Reshaping a minibinder's interface with a leucine-rich repeat protein

The binder covers a patch of short strands and neighbouring loops near the start of the target chain, where hydrophobic and charged side chains lie side by side. The target is leucine-rich repeats and immunoglobulin-like domains protein 3 from Trichonephila, possibly a single domain of it.

Target sequence: MALSDSDLAFEGLEDHLEEIRASDAHYITQWDWSQLRNLRKINTIDIHLISMYSIEQQFPSLESLQWLSISKAEISFIHPKAFRGLTHLKMLILKENEITEMSRKMLPNPAKELFLIDLRYLIDNFFSQYSNLSSF

Starting minibinder, 92 residues: PRRREVPAPVEILLASSRPFTRARATLTVDEDGRTRRLSVDAEASGDGGGPLRARLPLRVRNPPLKVRLRIVYTDADGRAYPFNIDLRLRAS

In silico complex, binder last:
């Protein structure tokens, strides 16, 4: 039996894993995004109906990642540079959370491929607080 | 030319914010139009709040492969908390 003492999630799948879809994990509130740093083929991460409360870390540079959705996760806090290293990201979906602010430093840099940010079900005055979102 | 396979064994690590005393993982694999179901005990790394380690016996030849992992945590009070992860794998 070959056991790894690595702290990397999905060890052994680095060249194969394209999609992770997680649902109904209402009691997993600590997500260590650094554990995904060696996933060379990851295209999609879709997390739904999970009591995450916050995105506490910057995502690692996942060059293959095009679709990130974390919805209905009760998120009210996002790390100031959370998505900055996701330079090939095309869609960022954070709908049905409790996000009250978002900054440009948080988003990919560069963001040439980013064409959708979905923040639906936020407080009615949310977009008045983020006057520069349309500049992506 | 070698056959395209997902290496085995593979390991899944998840950190739980809740203490647990047991975890059981059920793996459902669709392969060549057939569905296989396997159950493995997940290993905790200590006090029950550490990473969940589950060894996946994936020996598949013709991706893409859909894998469903259903994990049930059991806490010290005996309550069970189900959780699903769906994975898509490719050989290339």
């Amino acid at each position: 039996m070959a056991l790894s003492d690595s702290d990397l999630a999905f060890e052994g799948l680095e060249d194969h894993l394209e999609e992770i879809r997680a649902s109904d994990a209402h009691y997993i509130t600590q997500w260590d995004w650094s554990q995904l740093r060696n996933l060379r083929k990851i295209n999609t991460i879709d997390i739904h109906l999970i009591s995450m409360y916050s995105i506490e870390q910057q995502f690692p540079s996942l060059e293959s990642l095009q679709w990130l959705s974390i919805s209905k996760a009760e998120i009210s806090f996002i790390h100031p540079k959370a998505f900055r290293g996701l330079t090939h990201l095309k869609m960022l979906i954070l709908k049905e959370n409790e996000i009250t602010e978002m900054s440009r430093k948080m988003l990919p840099n560069p963001a040439k491929e980013l064409f959708l940010i979905d923040l639906r079900y936020l407080i009615d005055n949310f977009f008045s607080q983020y006057s520069n979102l349309s500049s992506f | 030319p070698r056959r395209r396979e997902v290496p085995a064994p593979v390991e899944i690590l998840l950190a739980s914010s809740r203490p647990f005393t047991r975890a059981r993982a059920t793996l459902t694999v669709d392969e060549d139009g057939r569905t296989r179901r396997l159950s493995v005990d997940a290993e905790a790394s200590g006090d029950g709040g550490g990473p969940l380690r589950a060894r996946l016996p994936l020996r598949v030849r013709n991706p893409p492969l859909k894998v469903r992992l259903r994990i049930v945590y059991t806490d010290a009070d005996g309550r069970a908390y189900p959780f699903n992860i769906d994975l898509r794998l490719r050989a290339s």

All structures and outcomes here are computed predictions, not measurements. Each mutant is compared with the parent sequence, meaning the best design so far. At the start, the binder's sixth strand and the loop after it pair with the target backbone between H16 and S23, while its first strand lies against target F10.

The first mutant is A15N+L58N+L87H+R88E. Binder A15 and L58 only graze the target, L87 rests on target F10, L17 and I20, and R88 forms backbone hydrogen bonds and a salt bridge to target E19. It ranks far worse, and no reliable complex is predicted. A polar ring on a hydrophobic patch and an acid facing an acid are both plausible causes, though the swaps cannot be separated.

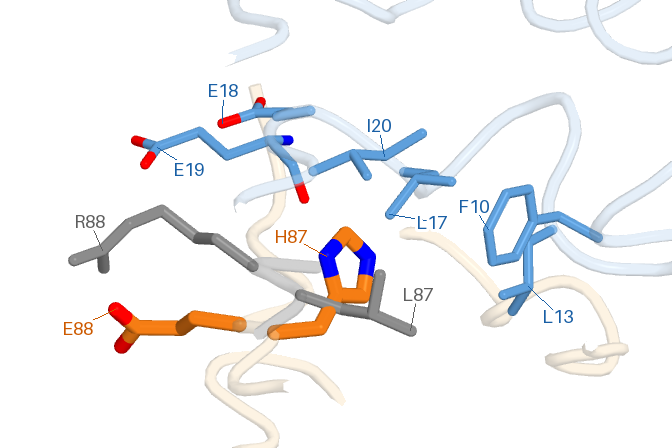
L87H and R88E near target F10, L17, E19 and I20, with old side chains gray, new ones orange and target residues blue. Only one of the repeated predictions is pictured each time, with dashes for its possible hydrogen bonds; the text counts only contacts that most of the models share.

In L13S+R55W+F83S+S92Y, the binder gives up L13, which touches target D7, and F83, which lies on target A22, A25 and I28. Its R55 and S92 make little or no contact. Computed binding goes down, and the binder's placement becomes uncertain. Serine cannot fill the space of a phenyl ring, so F83S is a reasonable suspect.

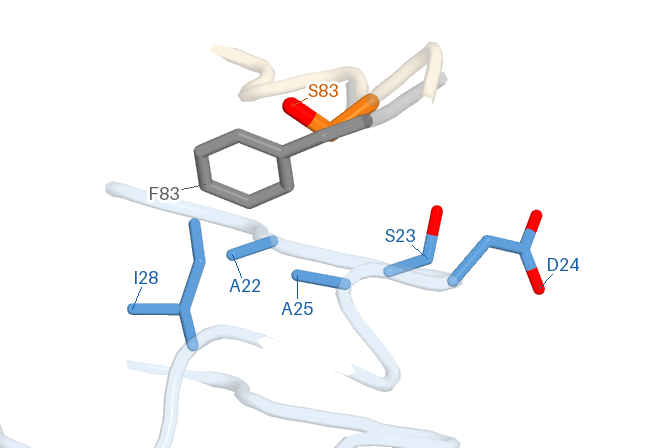
F83S with target A22, A25 and I28.

L13V alone shortens the first-strand leucine that touches target D7. The swap is predicted to be neutral and is not kept. Valine only brushes target L3, suggesting that the leucine's contact contributes little.

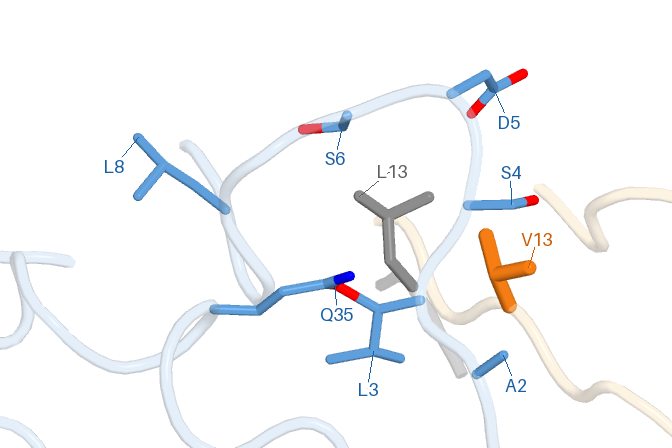
L13V with target L3, S6 and L8.

V6M+L87F+A91S alters two binder loop residues near target H16, along with the leucine on target F10, L17 and I20. The ranking hardly moves, and the parent sequence stays. Phenylalanine covers the same patch, M6 has no steady partner, and the binder shifts, gaining contacts at target D24 and Y27 while its Y73 leaves target I28. Position 87 apparently accepts a larger hydrophobic group.

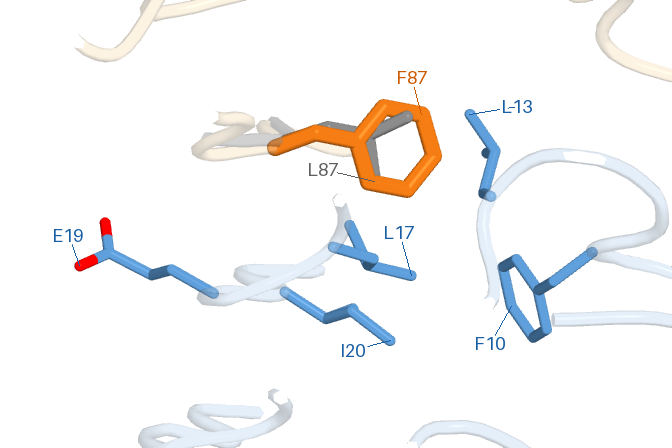
L87F with target F10, L17 and I20.

Next comes I12N+S17I+L87E+A91G. Binder I12 and L87 both lean on target F10, S17 hydrogen bonds to the backbone of target Y27, and A91 is peripheral. The predicted effect is strongly negative, with no dependable docking arrangement. Making both partners of target F10 polar probably undermines the hydrophobic centre of the interface.

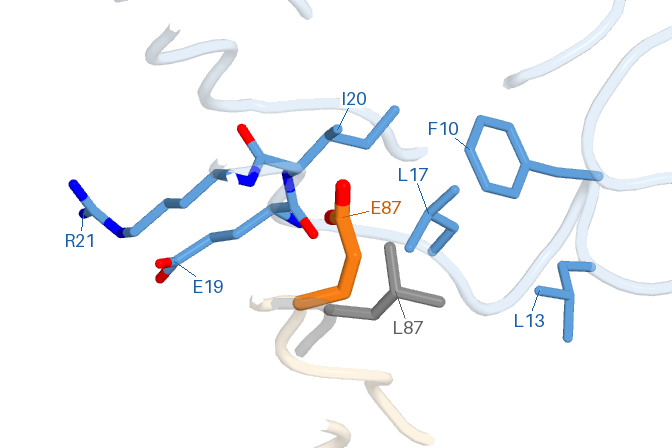
L87E with target F10, L17, I20 and R21.

L89S replaces a sixth-strand leucine that nestles against target L13 and L17. This mutant ranks worse and cannot be placed with confidence. The single swap isolates position 89, where a small hydroxyl side chain probably leaves the two target leucines poorly covered.

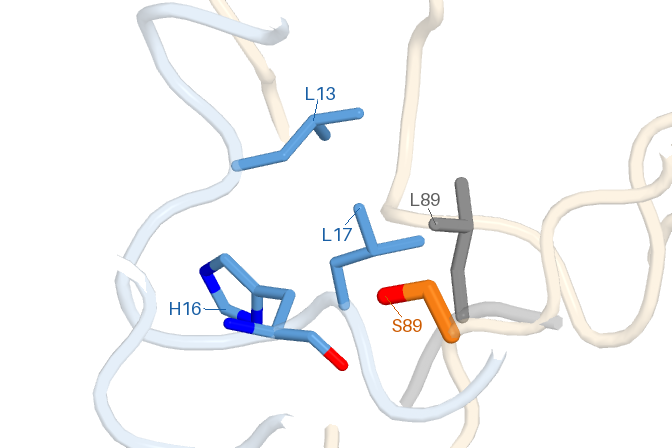
L89S with target L13, H16 and L17.

E11Y+L87E+A91Q changes binder E11, which pairs with the backbone of target F10, along with L87 on the hydrophobic patch and A91 at the fringe. Computed binding falls sharply, and no trustworthy complex emerges. Both mutants carrying L87E fare alike, consistent with the cost of burying a carboxylate, although neither tests it alone.

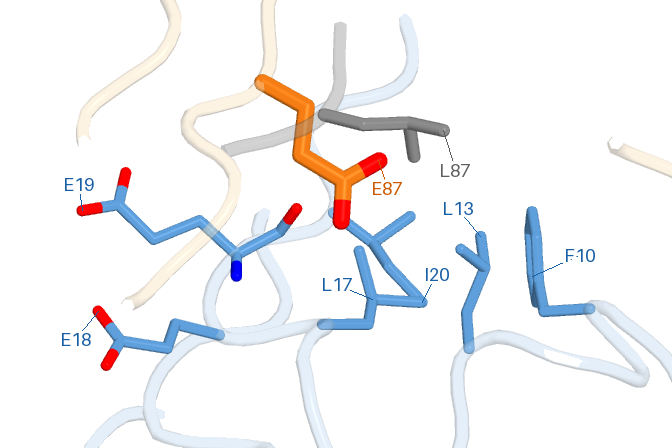
L87E with target F10, L17, E18 and I20.

A15P puts proline in the loop after the binder's first strand, where alanine only skims target I28 and Q30. The swap is predicted to be beneficial and joins the parent sequence. Proline now sits against target I28. Its ring adds nonpolar surface and restricts the backbone, either of which could explain the gain.

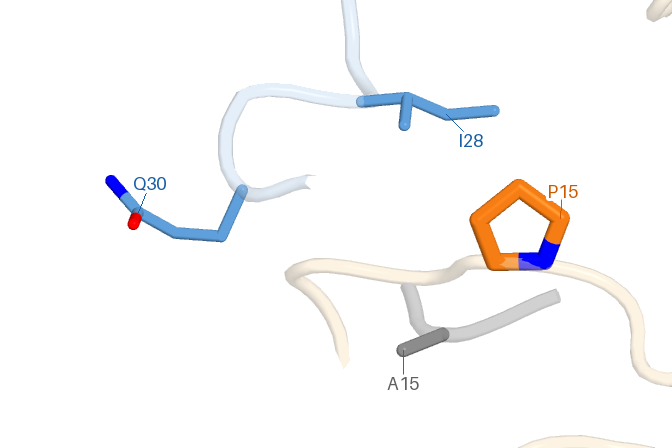
A15P with target I28 and Q30.

P63G removes a proline from another binder loop, one in slight contact with target H16. Computed binding is essentially unchanged, so the swap is left behind. Glycine makes no lasting contact; elsewhere, binder V6 meets target H16 and binder P15 slips off target I28. Position 63 seems to matter little.

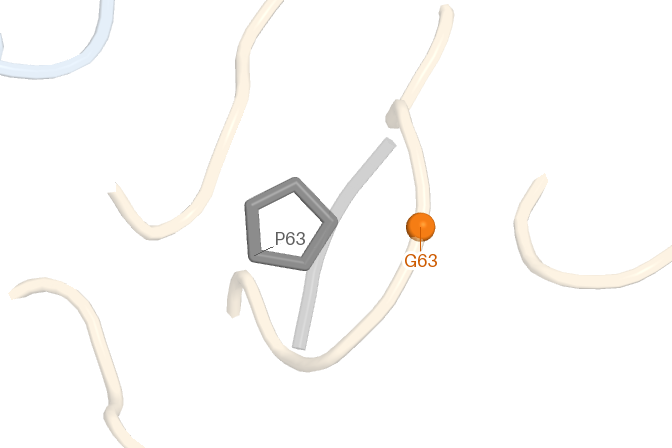
P63G, with no target residue close enough to be drawn.

S17T+F83W+L89V changes three contact residues. In the current parent, S17 hydrogen bonds to target T29, F83 lies on target A22, A25 and I28, and L89 touches target L13, H16 and L17. The mutant ranks about the same and is not adopted. Tryptophan also reaches target W31 and I50, but threonine loses the hydrogen bonds and valine loses target L17. Gains and losses may cancel.

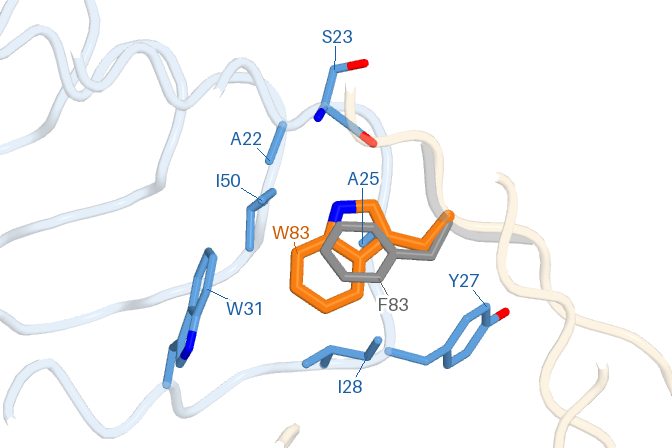
F83W with target A22, A25, I28, W31 and I50.

I85D places an acid in the binder's sixth strand, where isoleucine lightly touches target I20, R21 and A22. It is predicted to be strongly deleterious, leaving no credible bound arrangement. The light contacts understate this position. Side chains alternate sides along a strand, so I85 should share a face with F83 and L87, and aspartate probably brings an unpaired charge into that hydrophobic row. It may also weaken the strand.

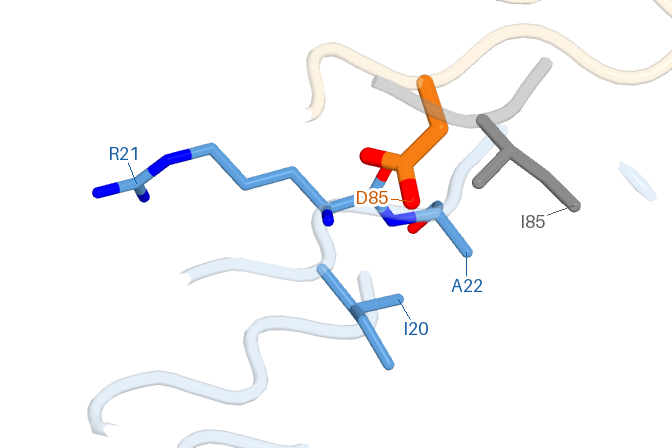
I85D with target I20, R21 and A22.

In E11D+I12V+P15F+L87Y, the original binder E11 pairs with the backbone of target E11, I12 touches target F10, P15 meets target I28, and L87 covers the hydrophobic patch. The mutant ranks far worse, and its contacts cannot be read reliably. Losing the proline may contribute. Since phenylalanine is tolerated at 87, burial of tyrosine's extra hydroxyl is another candidate.

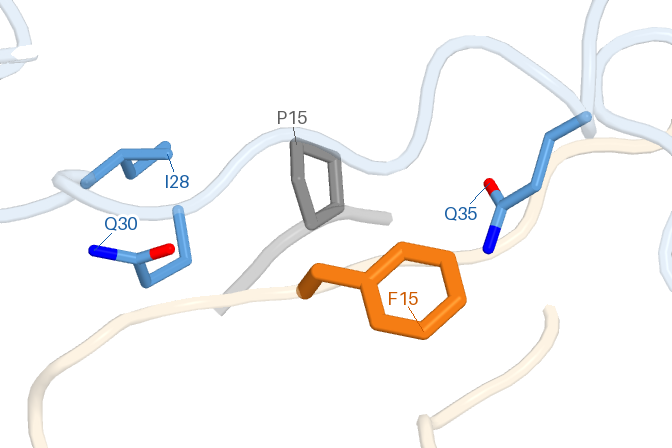
P15F with target I28, Q30 and Q35.

L87H now appears by itself, replacing the leucine on target F10, L17 and I20. Computed binding drops steeply, with no well-defined complex. This swap alone could therefore account for the first mutant's result. Histidine is smaller than the tolerated phenylalanine, so polarity is a likelier problem than bulk.

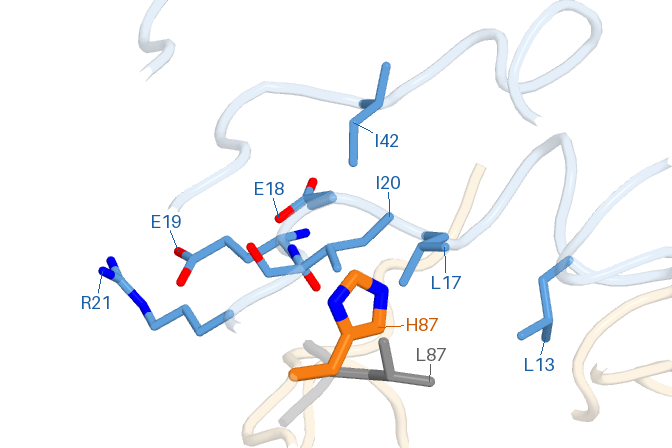
L87H with target L13, L17 and I20.

I12V trims one carbon from the first-strand residue resting on target F10. The predicted effect is neutral, and the parent keeps isoleucine. Valine still reaches that ring, although binder P15 and R53 lose contacts with target I28 and S6, respectively. A smaller hydrophobic residue seems adequate, so I12V alone is unlikely to explain the earlier loss in combination.

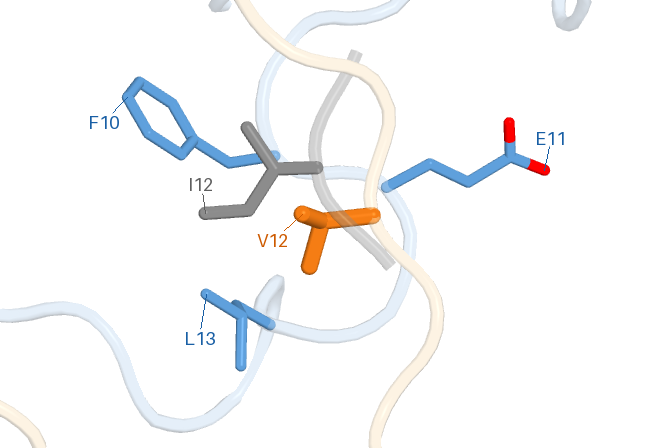
I12V with target F10, E11 and L13.

The next mutant is E11D+F20L+D86E+R90H. Binder E11 and D86 pair with the backbones of target E11 and R21, F20 grazes target Y27, and R90 hydrogen bonds to target H16 while forming a salt bridge with target E18. It ranks worse. E86 and H90 preserve their backbone bonds, but the salt bridge disappears, L20 has no steady contact, and D11 loses its backbone bond while staying near the target's acid. Poorer charge matching is a plausible part of the cost.

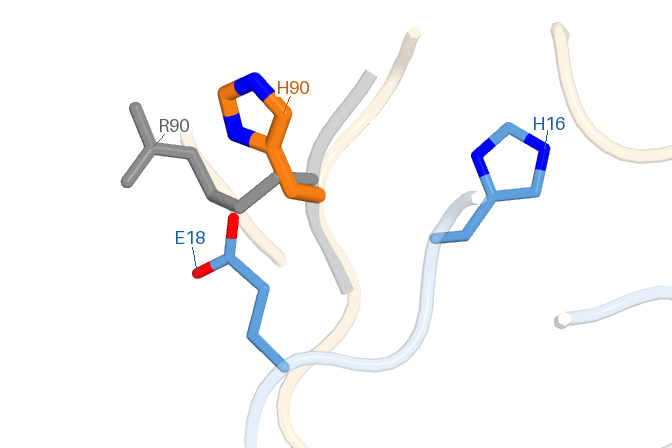
R90H with target H16 and E18.

Y81F+P82Y+R88N lies entirely in the binder's sixth strand. Y81 rests on target Y27, P82 skims target D24 and A25, and R88 forms its salt bridge with target E19. The predicted effect is negative. N88 keeps the backbone pairing but loses the salt bridge, and added contacts, including F81 against target H26, do not compensate. This again suggests that positive charge suits the target's acidic strand, though neither arginine is tested alone.

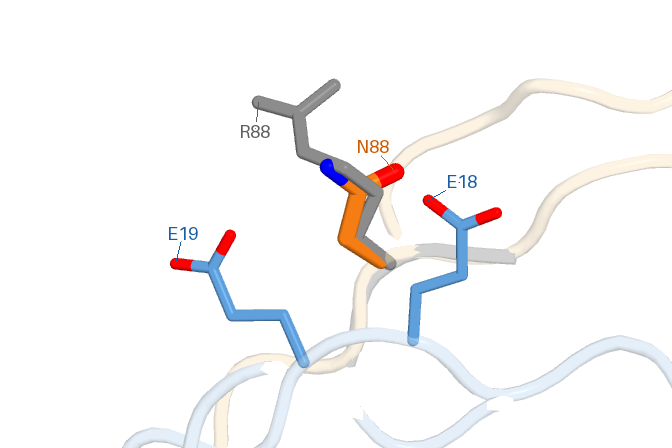
R88N with target E18 and E19.

In E11L+S17D+V60L, the outgoing binder E11 pairs with the backbone of target E11, bringing like charges close. Binder S17 hydrogen bonds to target T29, and V60 touches target H16. Computed binding goes up, and all three swaps enter the parent sequence. L11 leans on target L8, D17 only brushes target T29 and Q30, and L60 stays on target H16. Binder R53 also gains a salt bridge to target E11. Relief of repulsion is an appealing explanation, but the credit belongs to the set.

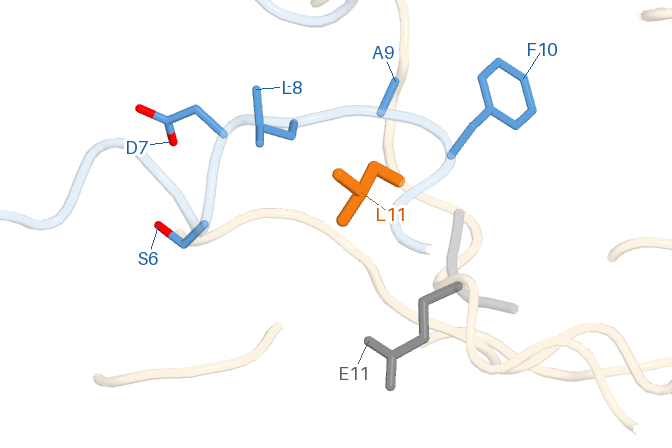
E11L with target L8, A9 and F10.

V10A+L13T+S16V+D32R alters residues with little hold on the target. In this parent, V10 and D32 have no steady partner, L13 grazes target A9 and Q35, and S16 grazes target Q30. The mutant ranks better and is carried forward whole. A10 contacts target L13, T13 pairs with the backbone of target A9, V16 skims target Y27 and I28, and R32 remains unengaged. Binder L11 gains a backbone bond to target E11 and binder I12 settles on target F10, while the R53 salt bridge and some sixth-strand contacts are lost. Closer pairing of the first strand, perhaps helped by threonine's strand preference, may underlie the gain.

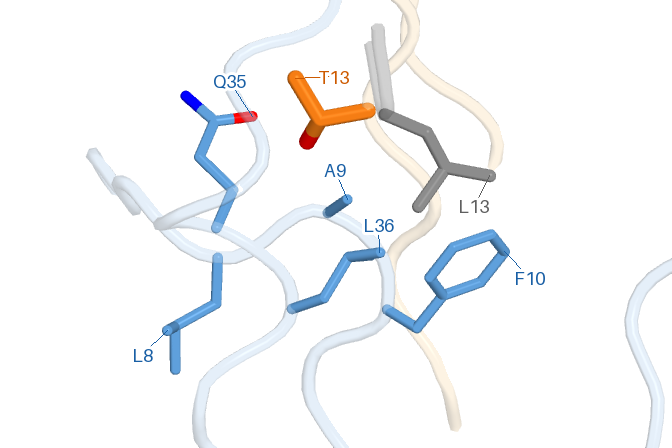
L13T with target L8, A9, F10 and Q35.

The best design overall is this last mutant, which carries V10A+E11L+L13T+A15P+S16V+S17D+D32R+V60L. It ranks far better than the start, and its interface is predicted with confidence.

Final sequence: PRRREVPAPALITLPVDRPFTRARATLTVDERGRTRRLSVDAEASGDGGGPLRARLPLRLRNPPLKVRLRIVYTDADGRAYPFNIDLRLRAS

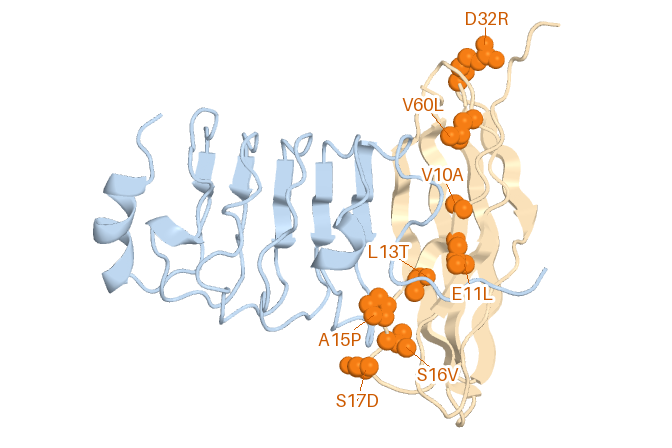
The whole final complex, with the target pale blue, the binder pale orange and side chains that differ from the start as orange spheres.

Against this target, the predictions favor a binder that pairs backbone to backbone along two stretches, target A9 to E11 and H16 to R21, and covers the adjoining hydrophobic surface. The binder's sixth strand supplies most of that cover: an aromatic ring at 83 for target A22, A25 and I28, and hydrophobic side chains at 85, 87 and 89 for target F10, L13, L17 and I20. Single swaps support these last three most directly. Leucine or phenylalanine serves at binder position 87, and isoleucine or valine at 12.

Around that core, the predictions favor proline at binder position 15, beside target I28. On the weaker evidence of combined swaps, they also favor arginines at 88 and 90 facing target E18 and E19, and an uncharged first-strand segment with alanine at 10, leucine at 11 and threonine at 13. They suggest avoiding an acid next to target E11, the loss of those arginines and, above all, polar or charged side chains at binder positions 85, 87 and 89.